Editing an antibody Fv against CutA

The target was the divalent-cation tolerance protein CutA from Chlamydiota.

Target sequence: MSHKWPICVNKKGFVQIYWTCGSIGEAREIACYLVENHLVACANIIPNVESVYLWKEKLESGAEVKVIFKTREEKFEAVKETILQRCSYDVPEILQVPITDGHQPYLDWVASQMPKP

Starting Fv, with heavy (H:) and light (L:) chains each numbered sequentially: VH: DVQLQESGPSLVKPSQTLSLTCSVTGDSVTRGLSSWIRKFPGNRLEYMGFVKSNGKAYYNPSLKSRISITRDTSKNQYYLDLNSVTTEDTATYYCANPDLEYWGQGTLVTVSA VL: DIVLTQSPATLSVTPGNSVSLSCRASQSVDILLHWYQQKSHESPRLLIKYASILESGIPSRFSGSGSGTDFTLSINSVETEDFGMYFCQQSYKRTGTFGGGTKLEIK

The two are predicted to dock like this:
């Protein structure tokens, strides 16, 4: 009898989306657009994120802006493509992180902002 | 309230360059995508290209050797240059911003000897 | 390139009846499919964005559905001002493409 792996499923179908961009103005514009078009329920904008990385073998640092969206899992592709069309970076950070559990009234509110088709 | 207005010649001779201007009011030309679209006789729409907020332009592959889209942020305008036109470039030309949400009234450009 | 095929090319309808217009994509565009109306001598007007979201100011008799490759624009109880051309447009791949259009005309 094969061992059945526990299935770590997002039974509520919600995700966080992490996006990093270069300016607070861009963050605000794109976040507002996504909220208004019901692609995300909300956005948290974190200014003055200091990023450290290697680029062409040189250590670099810079100030960036991180945005965290909450939305339904099935919205990820549309959110990603919308950001890619509008953002300044050629290869921005856009990551999906499943929400495995949460305060149910908050998740209910998230669902209410994005009616299913 | 965003408004767009196309301006330029209504008649262009074959082999010349078609140059059009889109004037934007009520928003910045740098917000979203600043696009050019044309409608041929027979109601076929073609997305010609756009410029992003960072100034990078993307062109329809069918036009990429002939098309240039540029902007002037101080005038809040963006431009279309289409080189080496033929009668097949006769169309109504529209500008649209941001993305394709607001459209200009359109300008008919006829390419004729 | 992503090809959008609209059908029928022409749809004749008596005002008061309901209609559905089809747009089929040659590959998945997820929900990045938008619908425009263009009446004679007017600029295109955005009706539906992201397959199903009604643009502000558009009458509720318009609705959109679908995802992936198959999309439908529905008009419940067509009114005389609804006659004209209808186009779908995808924003999944640059620079985007339009369908060939459906002409909605009075029967």

Every structure and binding outcome here came from prediction, and nothing was measured.

The first mutant combined H:K52N and L:R94K, and computed binding went up. In CDR-H2, H:Lys52 had hydrogen-bonded to the backbone of target residues Leu84 and Cys87, where a helix runs into a loop. The shorter, neutral asparagine bonded to the Gln85 and Cys87 backbone and still lay against Arg86. In CDR-L3, L:Lys94 rested on Leu84 and Gln85, giving up the arginine's bond to the Leu84 backbone. Removing a positive charge beside Arg86 may have helped, but the two edits could not be judged separately. Both were kept, making this the current lead.

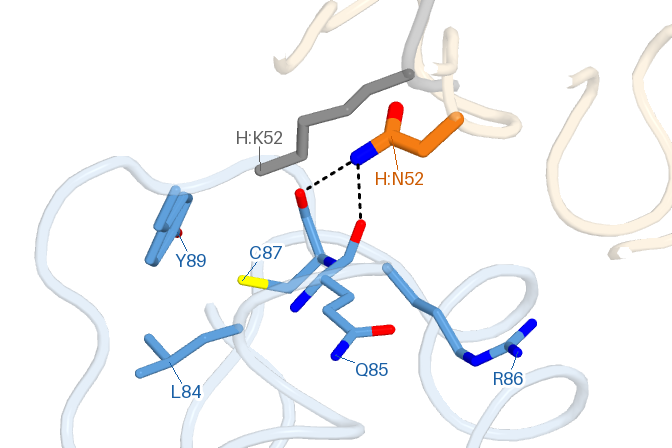
H:K52N beside target Leu84 to Cys87 and Tyr89, with the old side chain gray, the new one orange and target residues blue. Dashes in these pictures mark polar contacts in a single prediction; the description keeps to bonds found in a majority of the models.

H:D99A was strongly disfavored by the calculation. H:Asp99 in CDR-H3 had formed a salt bridge with the target's Arg86, which alanine scarcely reached. Some light-chain contacts also shifted, but the simplest inference was that Arg86 needed its negatively charged partner. The aspartate stayed.

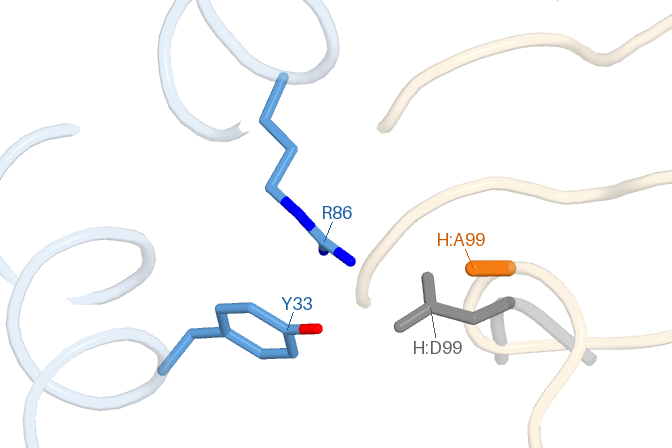
H:D99A with target Tyr33 and Arg86.

With H:K56H, computed binding went down. The CDR-H2 lysine had lain against target Ser88 and formed a salt bridge with Asp90. Histidine kept the Ser88 contact and bonded to its backbone, but lost the bridge. Either that loss or the fit of a rigid ring against this loop could have been responsible, and the edit was dropped.

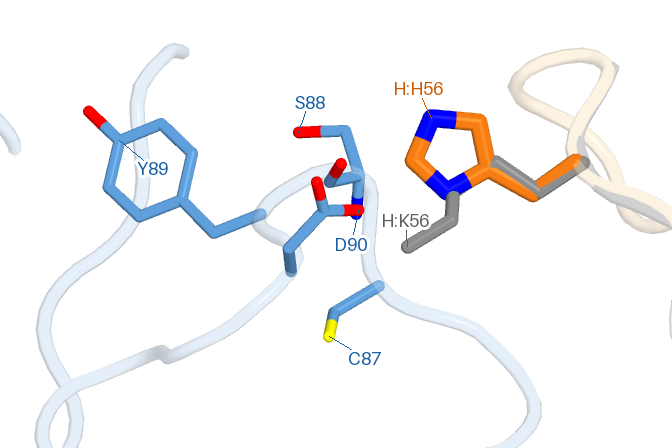
H:K56H with target Cys87, Ser88, Tyr89 and Asp90.

The pair L:D30Y and L:L32Y was expected to give a much weaker binder. In the current lead's CDR-L1, L:Asp30 had an ion pair with target Lys75 and L:Leu32 sat against Ala78. The mutant could not be placed reliably, so its contacts were unknown. Two large rings may have crowded this helix, though neither could be blamed alone.

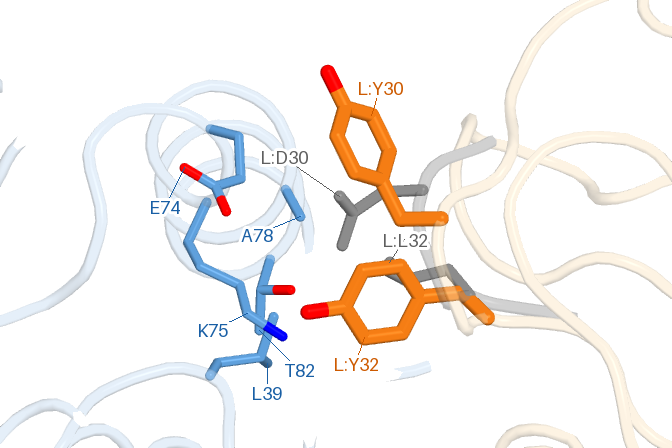
L:D30Y and L:L32Y with target Leu39, Glu74, Lys75, Ala78 and Thr82.

H:D99Q together with L:I53T lowered computed binding. Glutamine hydrogen-bonded to target Tyr33 and Arg86 in place of the aspartate's salt bridge. In CDR-L2, threonine lost the isoleucine's faint contact with His38. The drop was smaller than with alanine at H:99, consistent with a neutral polar group partly replacing the charge, although the light-chain edit may have contributed. Neither was retained.

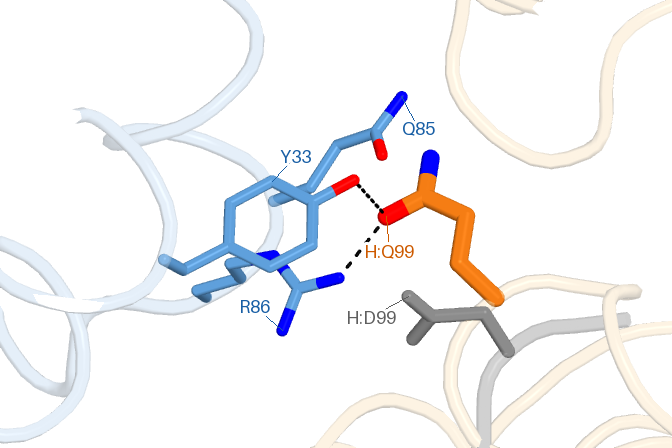
H:D99Q with target Tyr33, Gln85 and Arg86.

The calculation favored H:F50Y. The CDR-H2 phenylalanine had already rested on target Gln85, and tyrosine preserved that contact while hydrogen-bonding to the same residue's backbone. Nearby, the L:Tyr92 backbone also gained a bond to Gln85. The added hydroxyl probably supplied a polar partner without disturbing a ring that already fitted. This mutant became the current lead.

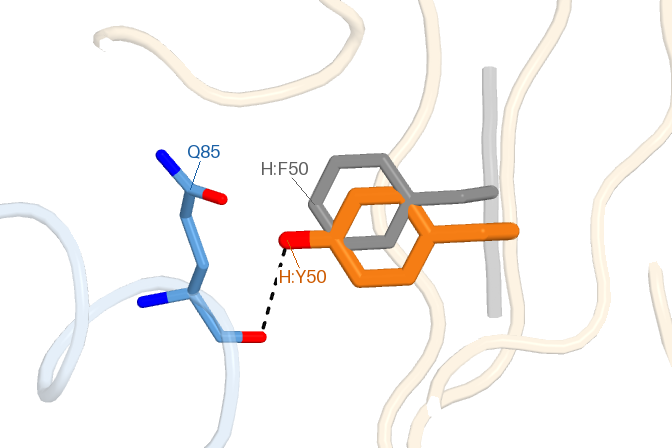
H:F50Y with target Gln85.

Computed binding fell sharply with H:G32K and L:S91K. Both original residues had used their backbones for hydrogen bonds, H:Gly32 in CDR-H1 to target Glu29 and L:Ser91 in CDR-L3 to Gln85. No dependable complex emerged for the mutant. Long, charged side chains may have been hard to accommodate so close to the target, but the pair did not reveal which position objected. Both edits were discarded.

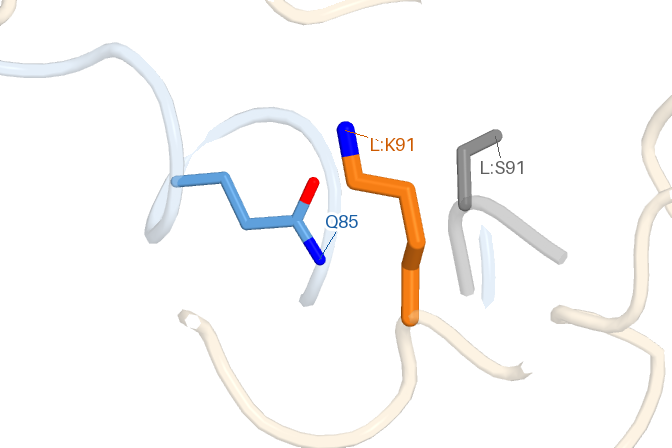
L:S91K with target Gln85.

The mutant carrying H:N54P and L:S91F was expected to be a stronger binder. In CDR-H2, H:Asn54 had touched target Glu26 and Ser88 and bonded to the Arg86 backbone, whereas proline kept only the Ser88 contact. L:Phe91 preserved the backbone bond to Gln85 and added packing against it. Elsewhere, H:Lys56 gained a bond to the Ser88 backbone, and L:Asp30 traded its Lys75 salt bridge for contact with Glu77. A stiffer loop and fuller packing around Gln85 were both plausible benefits. The two edits entered the current lead together.

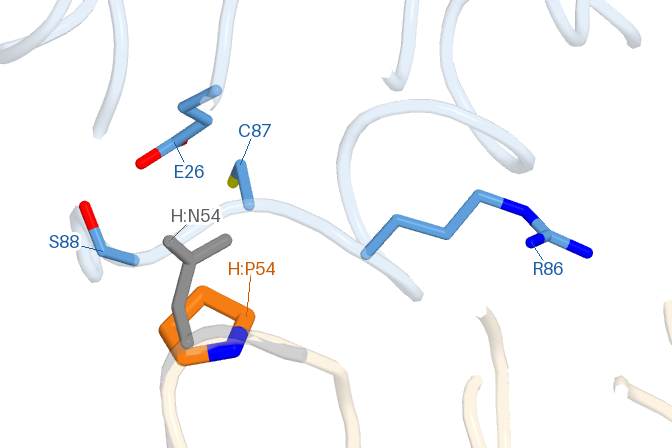
H:N54P with target Glu26, Arg86, Cys87 and Ser88.

L:I53L left computed binding essentially unchanged. Isoleucine had leaned on target His38, and leucine touched Asn37 as well. This spot seemed to accept either hydrophobic shape, with the extra contact bringing no clear benefit, so the current lead kept isoleucine.

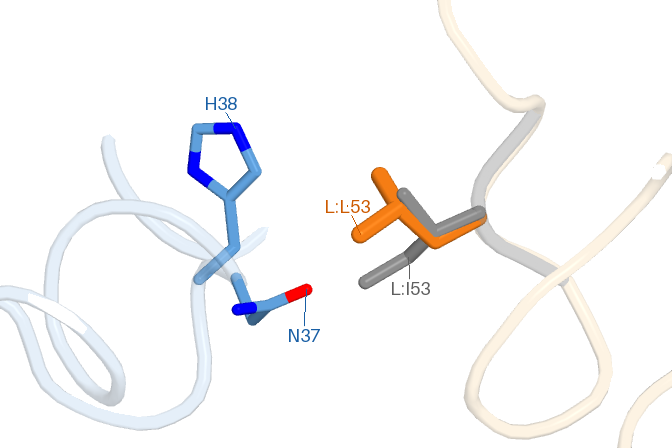
L:I53L with target Asn37 and His38.

Combining L:D30S with L:I53L also made little difference to the calculation. Leucine again met target Asn37 and His38. Serine only grazed Glu77 and Ala78, where aspartate had packed against Glu77, and L:Tyr92 lost its packing on Glu77. Since the leucine alone had been neutral, the aspartate appeared dispensable in this design. Neither edit was adopted.

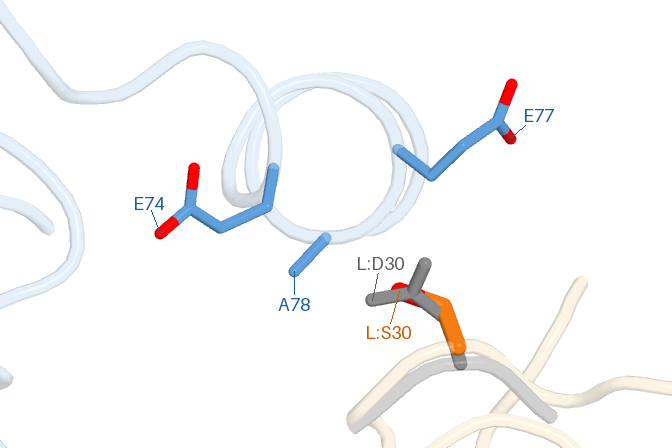
L:D30S with target Glu74, Glu77 and Ala78.

L:S52N was neither favored nor disfavored by the calculation. This CDR-L2 serine had no consistent contact with the target, while asparagine reached Pro117, its last residue. A touch on a potentially mobile chain end probably offered little, and serine remained.

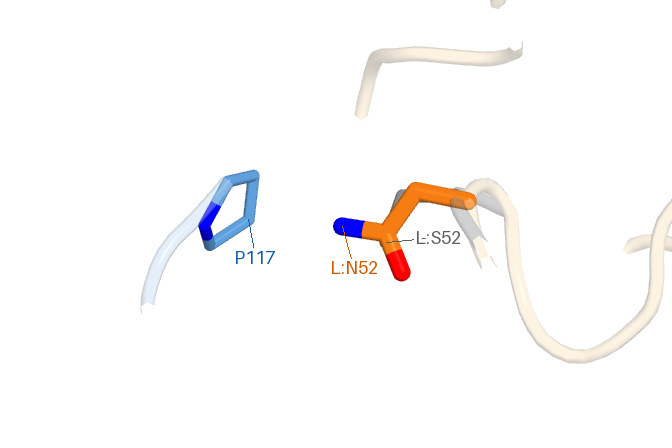
L:S52N with target Pro117.

H:N52G paired with L:S52T sent computed binding steeply down. H:Asn52 had bonded to the backbone of target Gln85 and Cys87 and lain against Arg86, whereas L:Ser52 had no stable partner. The mutant's binding arrangement was too uncertain to interpret. Glycine removes the bonding side chain and loosens a loop, making it the likelier cause, although threonine was not tested alone. The current lead stood.

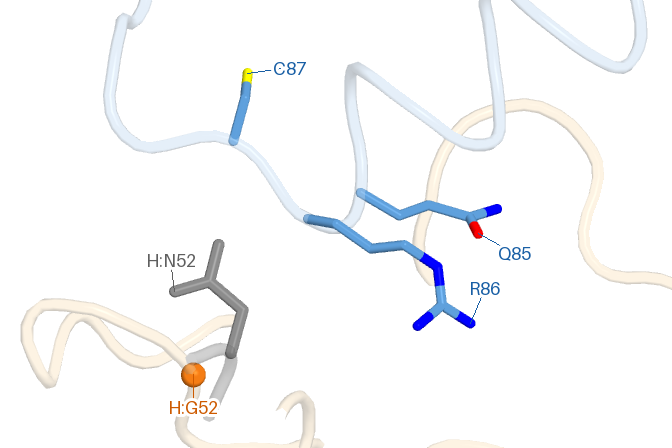
H:N52G, overlaid on the earlier design's pose, with target Gln85, Arg86 and Cys87.

H:P54D was expected to be a weaker binder and was set aside. Aspartate touched target Ser88 just as proline had, but nearby H:Asn52 exchanged its bond to the Gln85 backbone for one to the Arg86 backbone. Proline may have held CDR-H2 in a more suitable shape, or the new negative charge may have been unwelcome near Glu26.

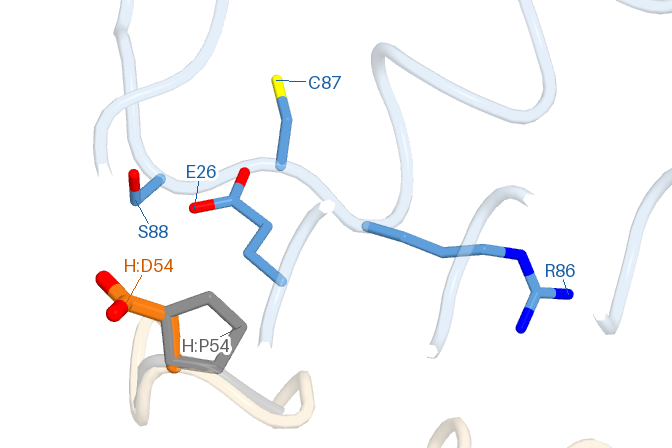
H:P54D with target Glu26, Arg86, Cys87 and Ser88.

The calculation heavily disfavored H:L33D with H:N52D. Both H:Leu33 in CDR-H1 and H:Asn52 had packed against target Arg86, and the mutant yielded no trustworthy placement. Acids near an arginine might seem attractive, but Arg86 already had H:Asp99 as a partner. Further carboxylates could have repelled that residue, and aspartate lacks the amide with which asparagine donates hydrogen bonds. These remained inferences about a pair of edits, both of which were dropped.

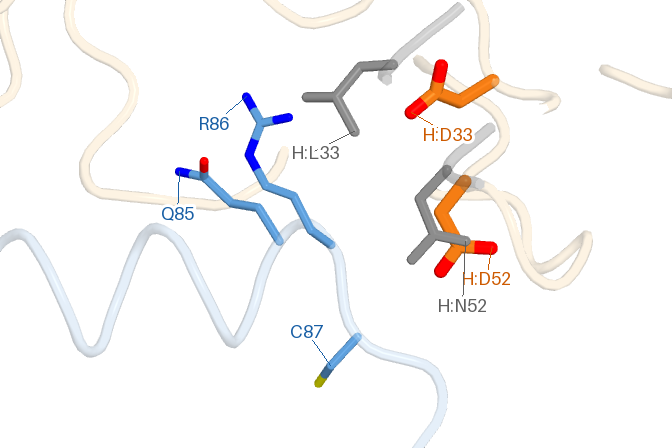
H:L33D and H:N52D, overlaid on the earlier design's pose, with target Gln85, Arg86 and Cys87.

With H:K56N and L:Y50F, computed binding held about level. Asparagine gave up the lysine's salt bridge to target Asp90 and its packing on Ser88, but bonded to the backbone of both Cys87 and Ser88. In CDR-L2, phenylalanine lost the tyrosine's hydrogen bond to Tyr33 while still packing on Tyr33, Asn37 and Leu39. Unless the edits offset each other, neither that hydroxyl nor the bridge was essential, so the lost bridge alone might not explain the earlier histidine result. The current lead was unchanged.

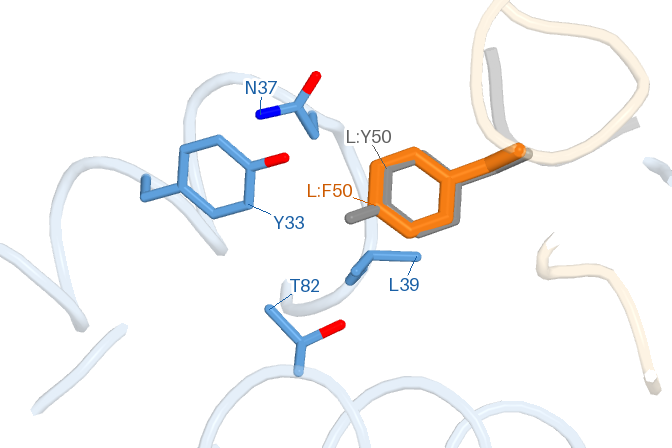
L:Y50F with target Tyr33, Asn37, Leu39 and Thr82.

The H:L33F and L:I53V mutant was expected to bind about as well as the current lead. Phenylalanine extended the leucine's packing on target Arg86 to include Gln85, and valine touched His38 as isoleucine had. Both sites seemed tolerant of a change in hydrophobic size, but the edits were not carried forward.

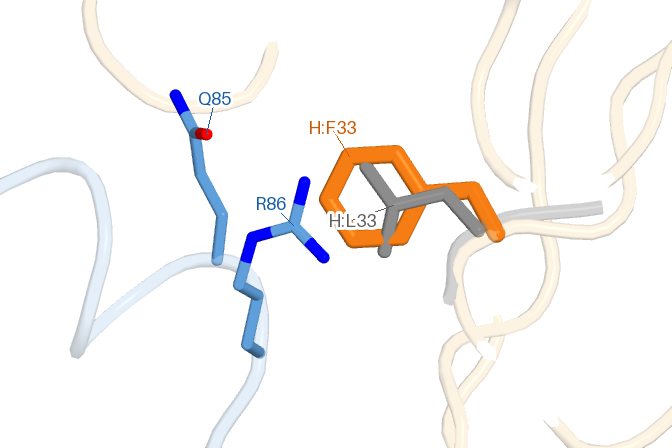
H:L33F with target Gln85 and Arg86.

H:K56L and L:I31D together caused a large fall in computed binding. H:Lys56 had engaged target Ser88 and Asp90, and L:Ile31 in CDR-L1 had rested on Ala78. The prediction settled on no credible complex. Leucine's side chain could offer the loop no polar bonds, while aspartate put a charge at a nonpolar contact on an acid-rich helix. Either might have done the damage, and neither was kept.

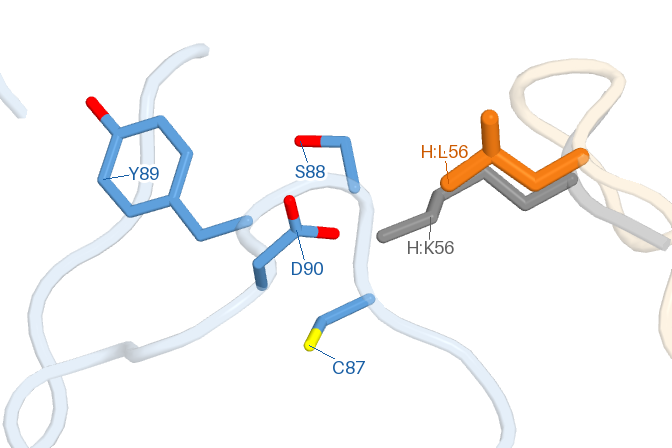
H:K56L, overlaid on the earlier design's pose, with target Cys87, Ser88, Tyr89 and Asp90.

H:N52E on its own was expected to be a far weaker binder. The asparagine's bonds to the Gln85 and Cys87 backbone had no identifiable replacement, because the mutant could not be positioned with confidence. Lysine and asparagine, which had both bonded to this stretch of the target, can donate hydrogen bonds through their side chains, whereas glycine and charged aspartate or glutamate cannot. That pattern suggested a need for a donor facing the target's backbone carbonyls.

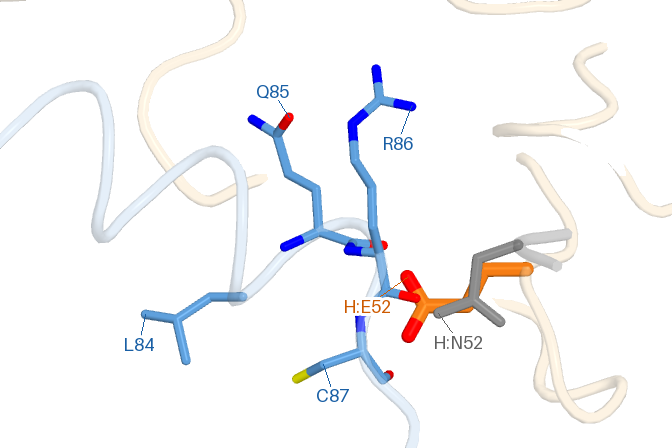
H:N52E, overlaid on the earlier design's pose, with target Leu84, Gln85, Arg86 and Cys87.

The best design overall carried H:F50Y, H:K52N, H:N54P, L:S91F and L:R94K. Its computed binding was far above that of the starting Fv, and its interface was predicted with confidence.

Final sequence: VH: DVQLQESGPSLVKPSQTLSLTCSVTGDSVTRGLSSWIRKFPGNRLEYMGYVNSPGKAYYNPSLKSRISITRDTSKNQYYLDLNSVTTEDTATYYCANPDLEYWGQGTLVTVSA VL: DIVLTQSPATLSVTPGNSVSLSCRASQSVDILLHWYQQKSHESPRLLIKYASILESGIPSRFSGSGSGTDFTLSINSVETEDFGMYFCQQFYKKTGTFGGGTKLEIK

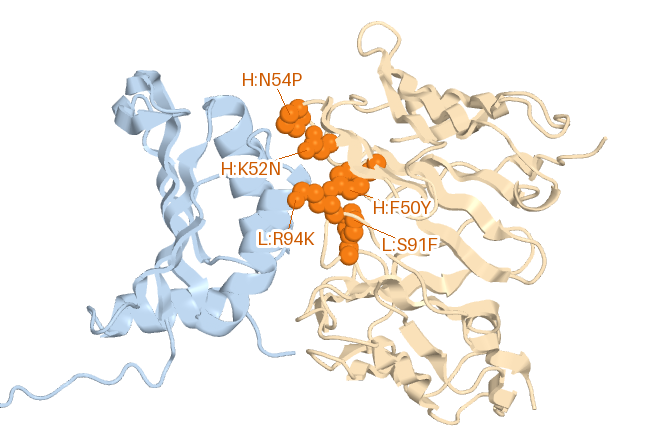
The whole final complex, with the target pale blue, the binder pale orange and side chains that differ from the start as orange spheres.

The predictions favored a binder centered on the target's helix end and loop from Gln85 to Ser88. The clearest preferences were an acid at H:99 to pair with Arg86, a compact hydrogen-bond donor at H:52 for the Gln85 and Cys87 backbone, and tyrosine at H:50 to pack on Gln85 and bond to its backbone. Proline at H:54 was preferred to aspartate, and phenylalanine at L:91 added packing on Gln85, though its benefit was seen only alongside that proline. Leucine or phenylalanine at H:33 suited Arg86, and lysine or asparagine at H:56 suited the Ser88 loop.

Around this center, the favored design placed an aromatic ring at L:50 against Tyr33, Asn37 and Leu39, aliphatic residues at L:31 and L:32 against Ala78, and L:Tyr92 against Glu77 and Glu81. The modest changes tried at L:30 and L:53, and asparagine at L:52, made little predicted difference.

The calculations argued against removing the charge at H:99, and against glutamate at H:52, aspartate at H:54 or histidine at H:56. With less certainty, because the edits came in pairs, they also disfavored glycine or aspartate at H:52, acids at H:33 or L:31, leucine at H:56, lysines at H:32 and L:91, and tyrosines at L:30 and L:32.